Antibody substitutions at the F29 and F30 loop of metallothionein

Target sequence: MEVQLKSEITCPNCGHKKVEEMPTESCQFFYECENCKEVIRPNEGDCCVYCSFGSVKCPSIQKKESCC

Starting antibody Fv: VH: QVQLVQSGAEVKKPGASVKVSCKASGYTFTDYFINWMRQAPGQGLEWMGWILTERGNTKYADKFQGRVTFTLDTSISTAYMELSRLRSDDTAVYYCARLELSYLYLDYWGQGTLVTVSS VL: DVVMTQSPLSLPVTLGQPASISCRSSQSLTYNSGNTLLHWYLQKPGQSPQLLIYKVSSRASGVPDRFSGSGSGTDFTLKISRVEAEDVGVYYCMQVVGDKFTFGQGTKLEIK

Backbone model:
Amino acid sequence: MEVQLKSEITCPNCGHKKVEEMPTESCQFFYECENCKEVIRPNEGDCCVYCSFGSVKCPSIQKKESCC
Amino acid sequence: QVQLVQSGAEVKKPGASVKVSCKASGYTFTDYFINWMRQAPGQGLEWMGWILTERGNTKYADKFQGRVTFTLDTSISTAYMELSRLRSDDTAVYYCARLELSYLYLDYWGQGTLVTVSS
Amino acid sequence: DVVMTQSPLSLPVTLGQPASISCRSSQSLTYNSGNTLLHWYLQKPGQSPQLLIYKVSSRASGVPDRFSGSGSGTDFTLKISRVEAEDVGVYYCMQVVGDKFTFGQGTKLEIK
């Protein structure tokens, strides 16, 4: 099963983009944008910031269809 | 000014439940999370979990999963923590605190609520 | 889960002397922008905890400049350059990782 570990996250506050290596053992619920310094949270219904703002879903969703 | 005022001390028997309230004032309640901590006599602080006041989402520390429930009444800017199936080692001071969302620190704390569990 | 270990657990100090408190995490916490969400709290006798230092080294409002924080990776330090009587209490580090928060065990600072 090919799980993508890199995701380009787009800050919903300032539009800043960064490629991050996503954690595989935990859920990234809080994320600090390096540009605007806002701590962003997932959209309603998403379990992690990568599912909301990333170019690919978090590893848990890619493998199992459920949140961490 | 910002205040978190908790309900008064409780004395409970083992097996009972306790519900502690935390009434917020001086800010927009739904703009911040509420965190719950406890501190057994002579012991350190222990994080119990948080509740997102805007949507009611919760996260519980693994130790308390299945025994603790966080709830809200946003109409009166109040958060609640209920701990069930109490045992003597649940005797502690229970704190609520507001989570500042830019840097994720606990900026205002309630005064604490002593819960004593004894036969 | 992340474990936060403080040392010493008891810190007797002479008034006017420096003090140093260590906080060590069981994991390196660098996979989110490189920032470390490591905070210090002081609980004075009979009081609720209060924020002292946030994000490793930033002083909270009203905190005197004799308090400083430093560190990176897994090792963090709180220093008091000259201890005063009002500094007595229990110091806690707290770290945010993922969606969980973890406190150190606390360091009780006393005047000897």

The antibody covers a surface of metallothionein made mostly of loops and strands, where the hydrophobic F29, F30 and V39 lie among charged residues such as E32, R41 and E44. Antibody residues are marked HC (heavy chain) or LC (light chain), and unmarked residues belong to the target. Numbering runs sequentially along each chain and follows no antibody scheme. Every outcome here rests on a computed assessment of a predicted structure, and nothing is measured.

1. What does LC G34S do in CDR-L1? Prediction: The modelled interface improves. Glycine has no steady contact with the target, whereas serine rests against E32 and hydrogen-bonds to it. A small hydroxyl group suits an acidic neighbour, which probably explains the gain. The substitution is carried forward.

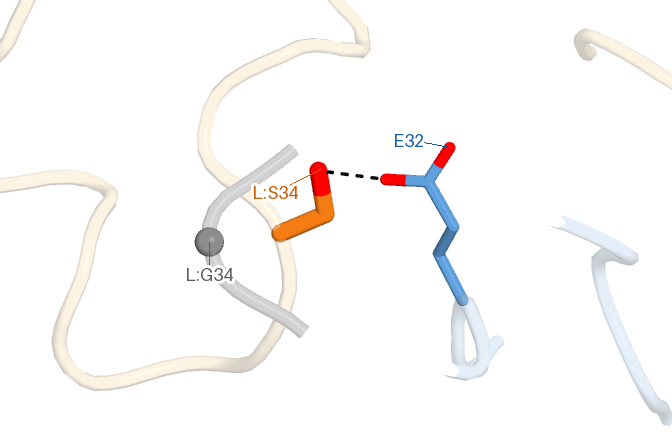
LC G34S beside target E32, with the old binder laid onto the new pose, the old residue in gray, the new one in orange and the target's in blue. Each close-up shows one of several predicted models, with close polar atoms joined by dashes; the text counts only contacts that most of the models share.

2. How does HC W50M fare in CDR-H2? Prediction: It scores far below the best design so far. Tryptophan lies against both F29 and F30, and with methionine the antibody has no reliable placement. A slim, flexible chain seems a poor substitute for a broad aromatic face.

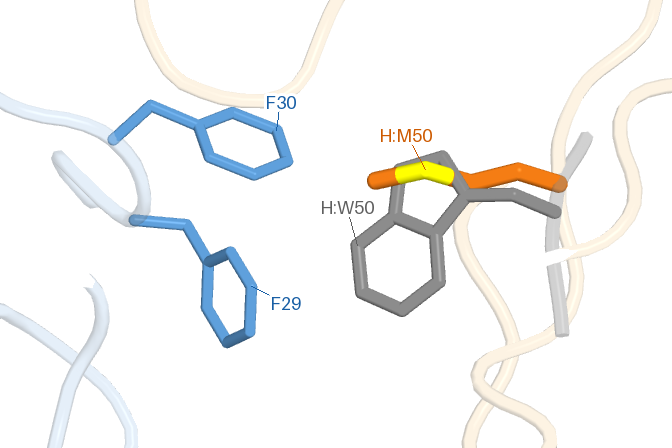
HC W50M with target F29 and F30.

3. What follows from HC L104N in CDR-H3? Prediction: The modelled interface deteriorates sharply. Leucine nestles against F30 and V39, while asparagine leaves the binding pose uncertain. Its polar amide is probably ill suited to these two hydrophobic partners.

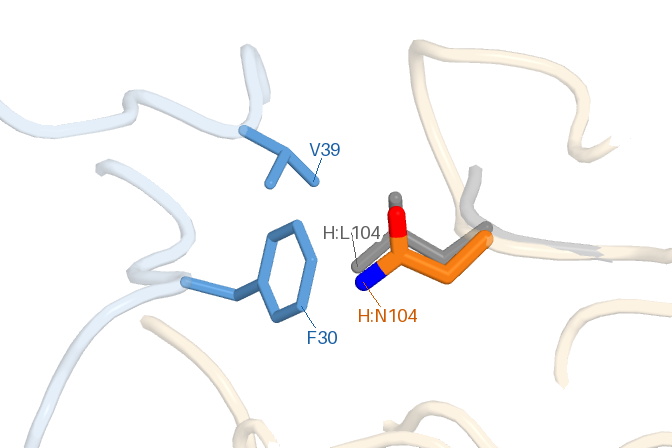
HC L104N with target F30 and V39, the variant laid onto the earlier design's pose.

4. Where does HC L99W, also in CDR-H3, stand? Prediction: This variant scores far below the best design so far. Leucine only grazes F30, and tryptophan yields no dependable complex. A light contact need not mean spare room, and the large ring may crowd the site.

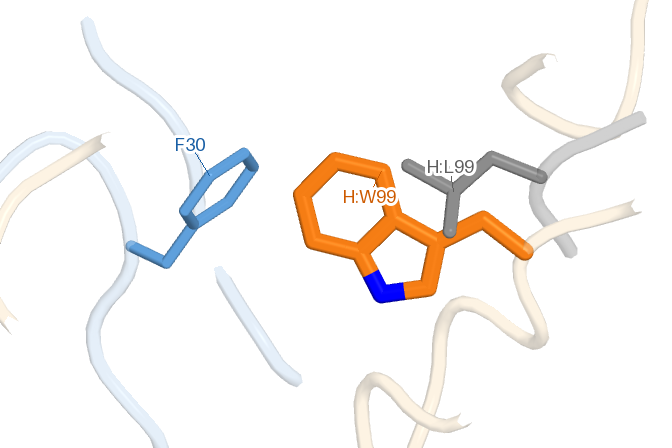
HC L99W near target F30.

5. What happens with HC L101I in the same loop? Prediction: The modelled interface holds about level. Leucine leans on R41, whereas isoleucine brushes both V39 and R41. The two isomers appear to offer much the same, and leucine stays.

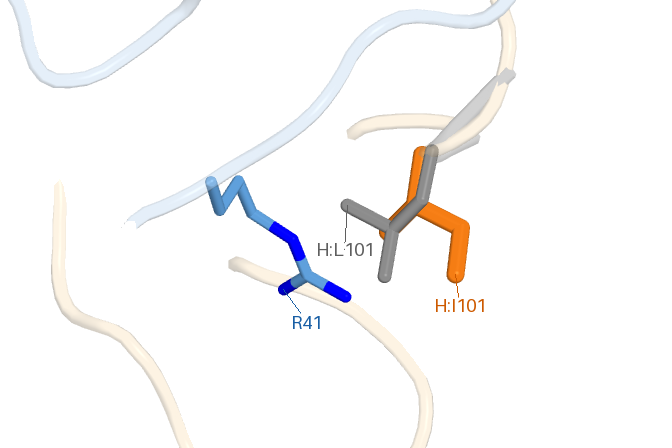
HC L101I beside target R41.

6. What is the effect of LC F101P in CDR-L3? Prediction: The modelled interface deteriorates greatly. Phenylalanine meets the aromatic F30, but the proline variant cannot be placed with confidence. Proline removes an aromatic partner and constrains the backbone, and either change could be responsible.

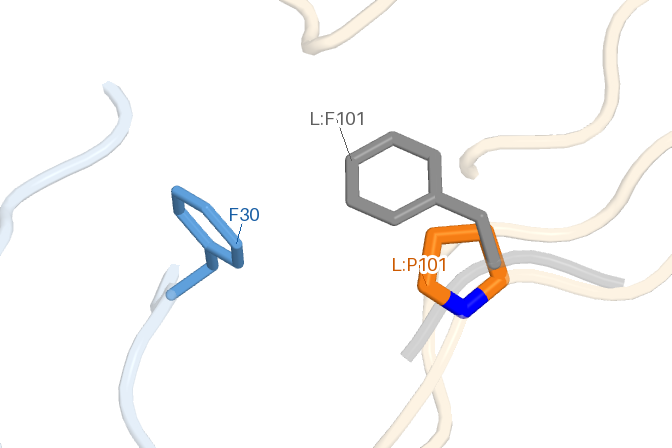
LC F101P with target F30, the variant superimposed on the earlier design's pose.

7. How does LC Y31R in CDR-L1 compare? Prediction: It scores below the best design so far. This tyrosine lies against P23 in the starting model, but with LC G34S present neither it nor arginine holds a steady target contact. The contacts do not explain the drop.

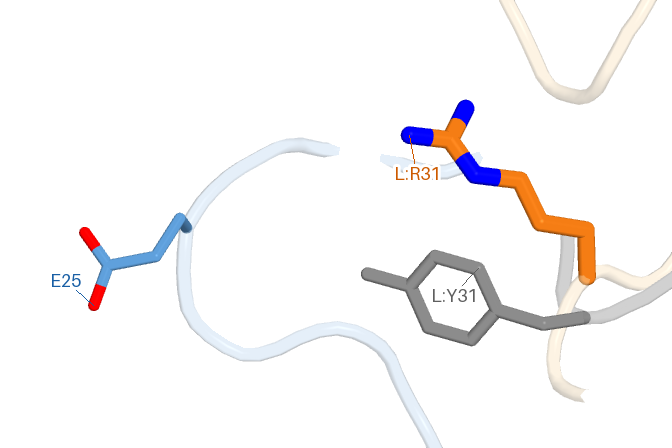
LC Y31R with target E25.

8. What comes of HC S102V in CDR-H3? Prediction: The modelled interface deteriorates severely. Serine skims V39, and valine leaves the complex without a trustworthy pose. Although a hydrophobic group might seem a match for V39, the branched side chain may not fit this part of the loop.

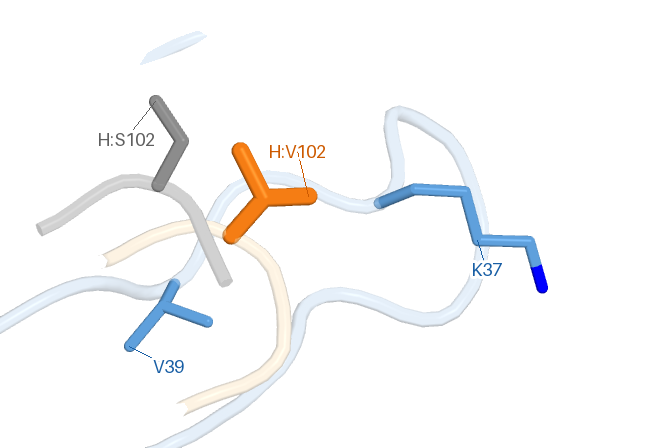
HC S102V with target K37 and V39.

9. What does HC L104G do in CDR-H3? Prediction: The variant scores far below the best design so far. Glycine removes the side chain that meets F30 and V39, and no convincing pose emerges. Together with the asparagine result, this suggests a need for hydrophobic bulk here.

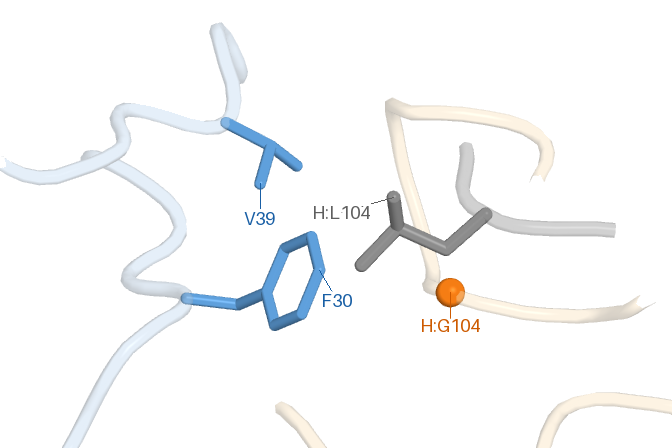
HC L104G with target F30 and V39, the variant overlaid on the earlier design's pose.

10. How does the design respond to HC L99P in CDR-H3? Prediction: Its modelled interface deteriorates steeply. Leucine's light touch on F30 gives way to an uncertain arrangement. Since tryptophan also does badly, leucine may matter for the shape of the loop more than its direct contact suggests.

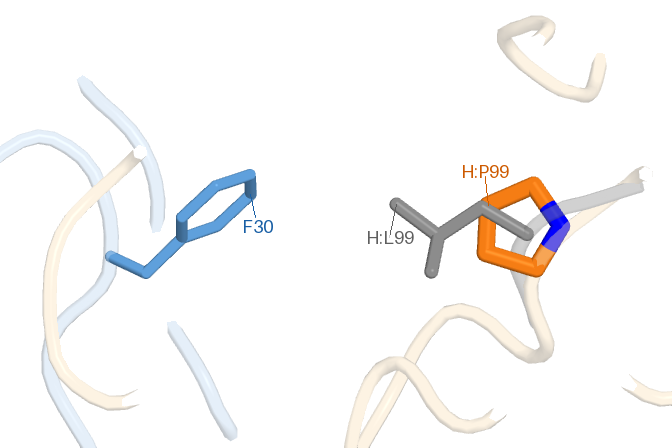
HC L99P near target F30, the variant laid onto the earlier design's pose.

11. Where does HC S102T in CDR-H3 land? Prediction: It scores below the best design so far. Threonine makes the same glancing contact with V39 as serine, so the contacts offer no explanation. The loss is smaller than with valine, hinting that branching is costly and that keeping a hydroxyl softens the cost.

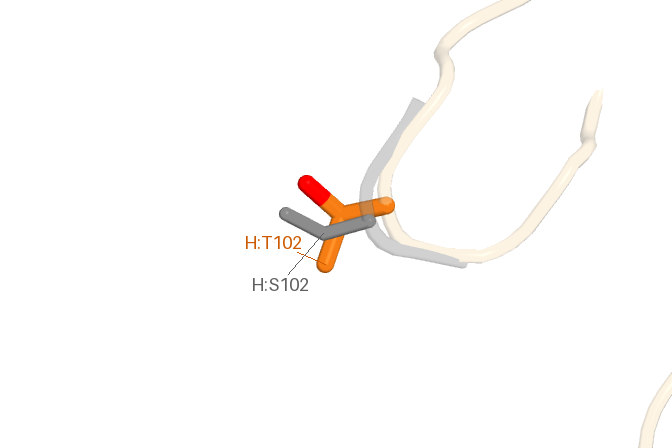
HC S102T, with no target residue close enough to be drawn.

12. What results from LC V96A in CDR-L3? Prediction: The modelled interface deteriorates heavily. Valine only just reaches F30, yet with alanine the antibody's position becomes doubtful. The two lost methyl groups may help fill the space around F30 or support neighbouring antibody residues.

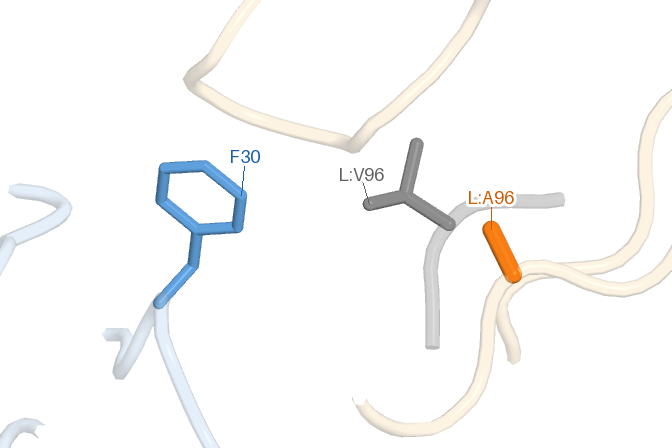
LC V96A near target F30.

13. And what of LC V96Y at the same position? Prediction: This variant scores below the best design so far. Tyrosine presses more fully against F30 than valine does and hydrogen-bonds to the backbone of F29 and F30. However, LC G98 loses its backbone hydrogen bond with F30, and LC D99 loses its packing against F29. The larger ring seems to displace contacts worth more than those it adds.

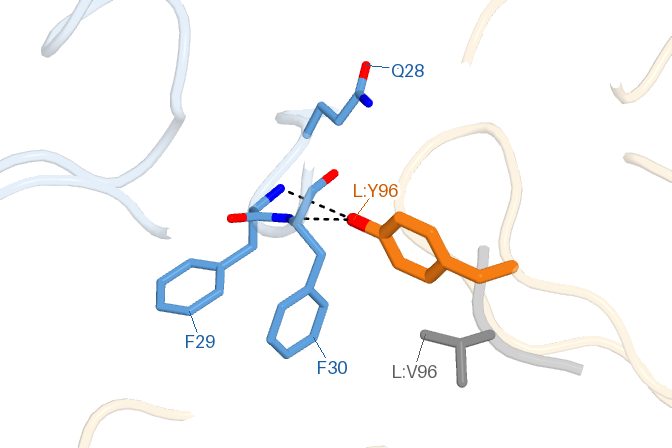
LC V96Y with target Q28, F29 and F30.

14. How does HC W50P in CDR-H2 turn out? Prediction: It scores far below the best design so far. The indole that meets F29 and F30 is gone, and the pose is again unreliable. Proline may also strain the backbone, but the similar result with methionine points to the missing aromatic surface.

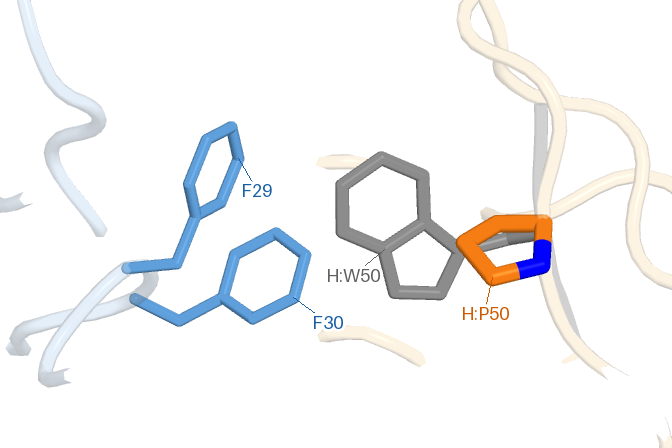
HC W50P with target F29 and F30, the variant superimposed on the earlier design's pose.

15. What happens with LC L37F in CDR-L1? Prediction: The modelled interface improves. Leucine merely brushes V39, whereas phenylalanine settles against both V39 and E32. Elsewhere, HC L99 closes onto F30 and LC N35 onto E32, although LC T36 loses its hydrogen bond to E32. The larger ring probably fills a gap, with the added packing outweighing the lost bond. It is carried forward alongside LC G34S.

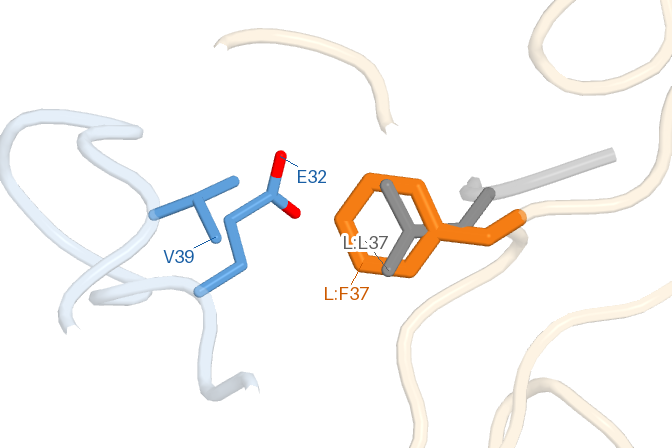
LC L37F with target E32 and V39.

16. How does LC S33H in the same loop compare? Prediction: It scores about level with the best design so far. Serine lightly contacts E20, and histidine lightly contacts both E20 and E32. Neither engages these acids firmly, which may be why the choice matters little. Serine is retained.

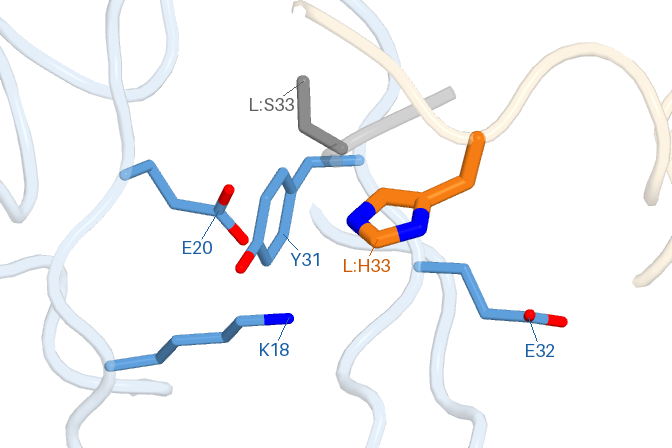
LC S33H with target K18, E20, Y31 and E32, the old binder laid onto the new pose.

17. What is the effect of HC F33Y in CDR-H1? Prediction: The modelled interface deteriorates sharply. Phenylalanine sits against F29, F30 and R41. Tyrosine keeps the last two and adds a hydrogen bond to R41, but its packing with F29 goes, as does the backbone hydrogen bond between LC G98 and F30. Accommodating the hydroxyl may shift the target's aromatic loop, at a cost the new bond cannot repay.

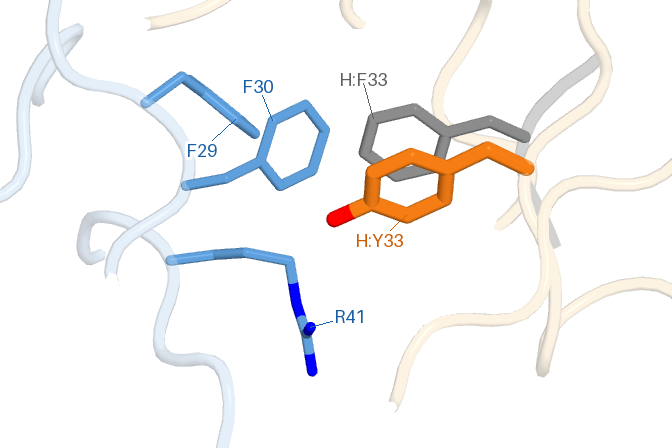
HC F33Y with target F29, F30 and R41.

18. Where does HC L52D in CDR-H2 stand? Prediction: It scores above the best design so far. Leucine's faint contact with F29 is exchanged for a faint one between aspartate and R41. HC R55 gains a hydrogen bond to the backbone of P42, while HC L99 loses its packing against F30. No salt bridge to the aspartate appears, but its negative charge may ease repulsion between HC R55 and R41, which lie close in the starting model. The substitution is kept.

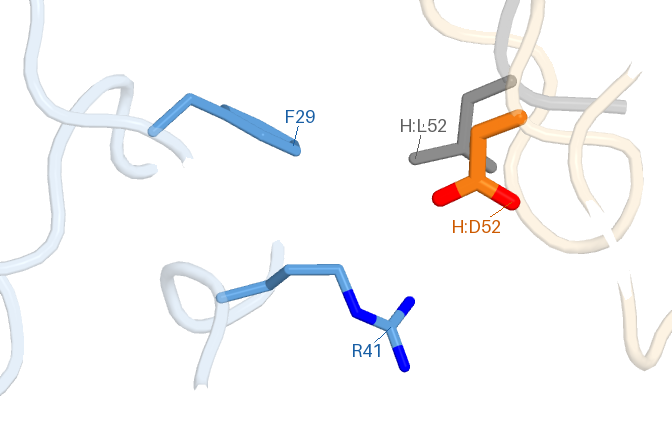
HC L52D with target F29 and R41.

The best design overall is LC G34S + LC L37F + HC L52D. It scores far above the start, and its interface is predicted with confidence.

Final sequence: VH: QVQLVQSGAEVKKPGASVKVSCKASGYTFTDYFINWMRQAPGQGLEWMGWIDTERGNTKYADKFQGRVTFTLDTSISTAYMELSRLRSDDTAVYYCARLELSYLYLDYWGQGTLVTVSS VL: DVVMTQSPLSLPVTLGQPASISCRSSQSLTYNSSNTFLHWYLQKPGQSPQLLIYKVSSRASGVPDRFSGSGSGTDFTLKISRVEAEDVGVYYCMQVVGDKFTFGQGTKLEIK

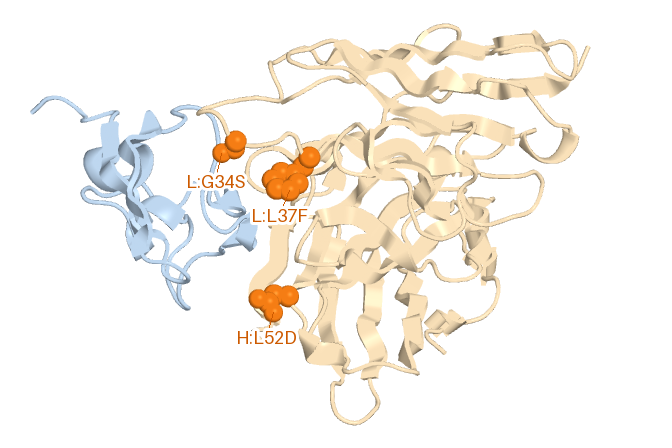
The whole final complex, with the target in pale blue, the antibody in pale orange and the side chains that differ from the start as orange spheres.

What does this target want from a binder? Above all, the predictions favor a close hydrophobic fit around F29 and F30. The aromatic HC F33 and HC W50 meet both rings, LC F101 adds another against F30, and the aliphatic HC L104 spans F30 and V39. CDR-L3 also holds this target loop through backbone hydrogen bonds, from LC G98 to F30 and from LC D99 to C27. Both variants seen to lose the LC G98 bond score lower despite gaining hydrogen bonds elsewhere.

Around that core, the predictions favor a small hydrogen-bonding side chain at LC 34 and a phenyl ring at LC 37, covering E32 and V39 beside the salt bridge from LC K55 to E32. They also favor an acidic residue at HC 52 near R41, with HC R55 reaching P42 and E44. HC 101 tolerates isoleucine and LC 33 tolerates histidine, without gain.

The predictions weigh against stripping rings from the core, making HC 104 polar or tiny, adding a hydroxyl at HC 33 and placing arginine at LC 31. They also favor keeping HC L99, HC S102 and LC V96, where target contact is light but every replacement tried makes the modelled interface deteriorate.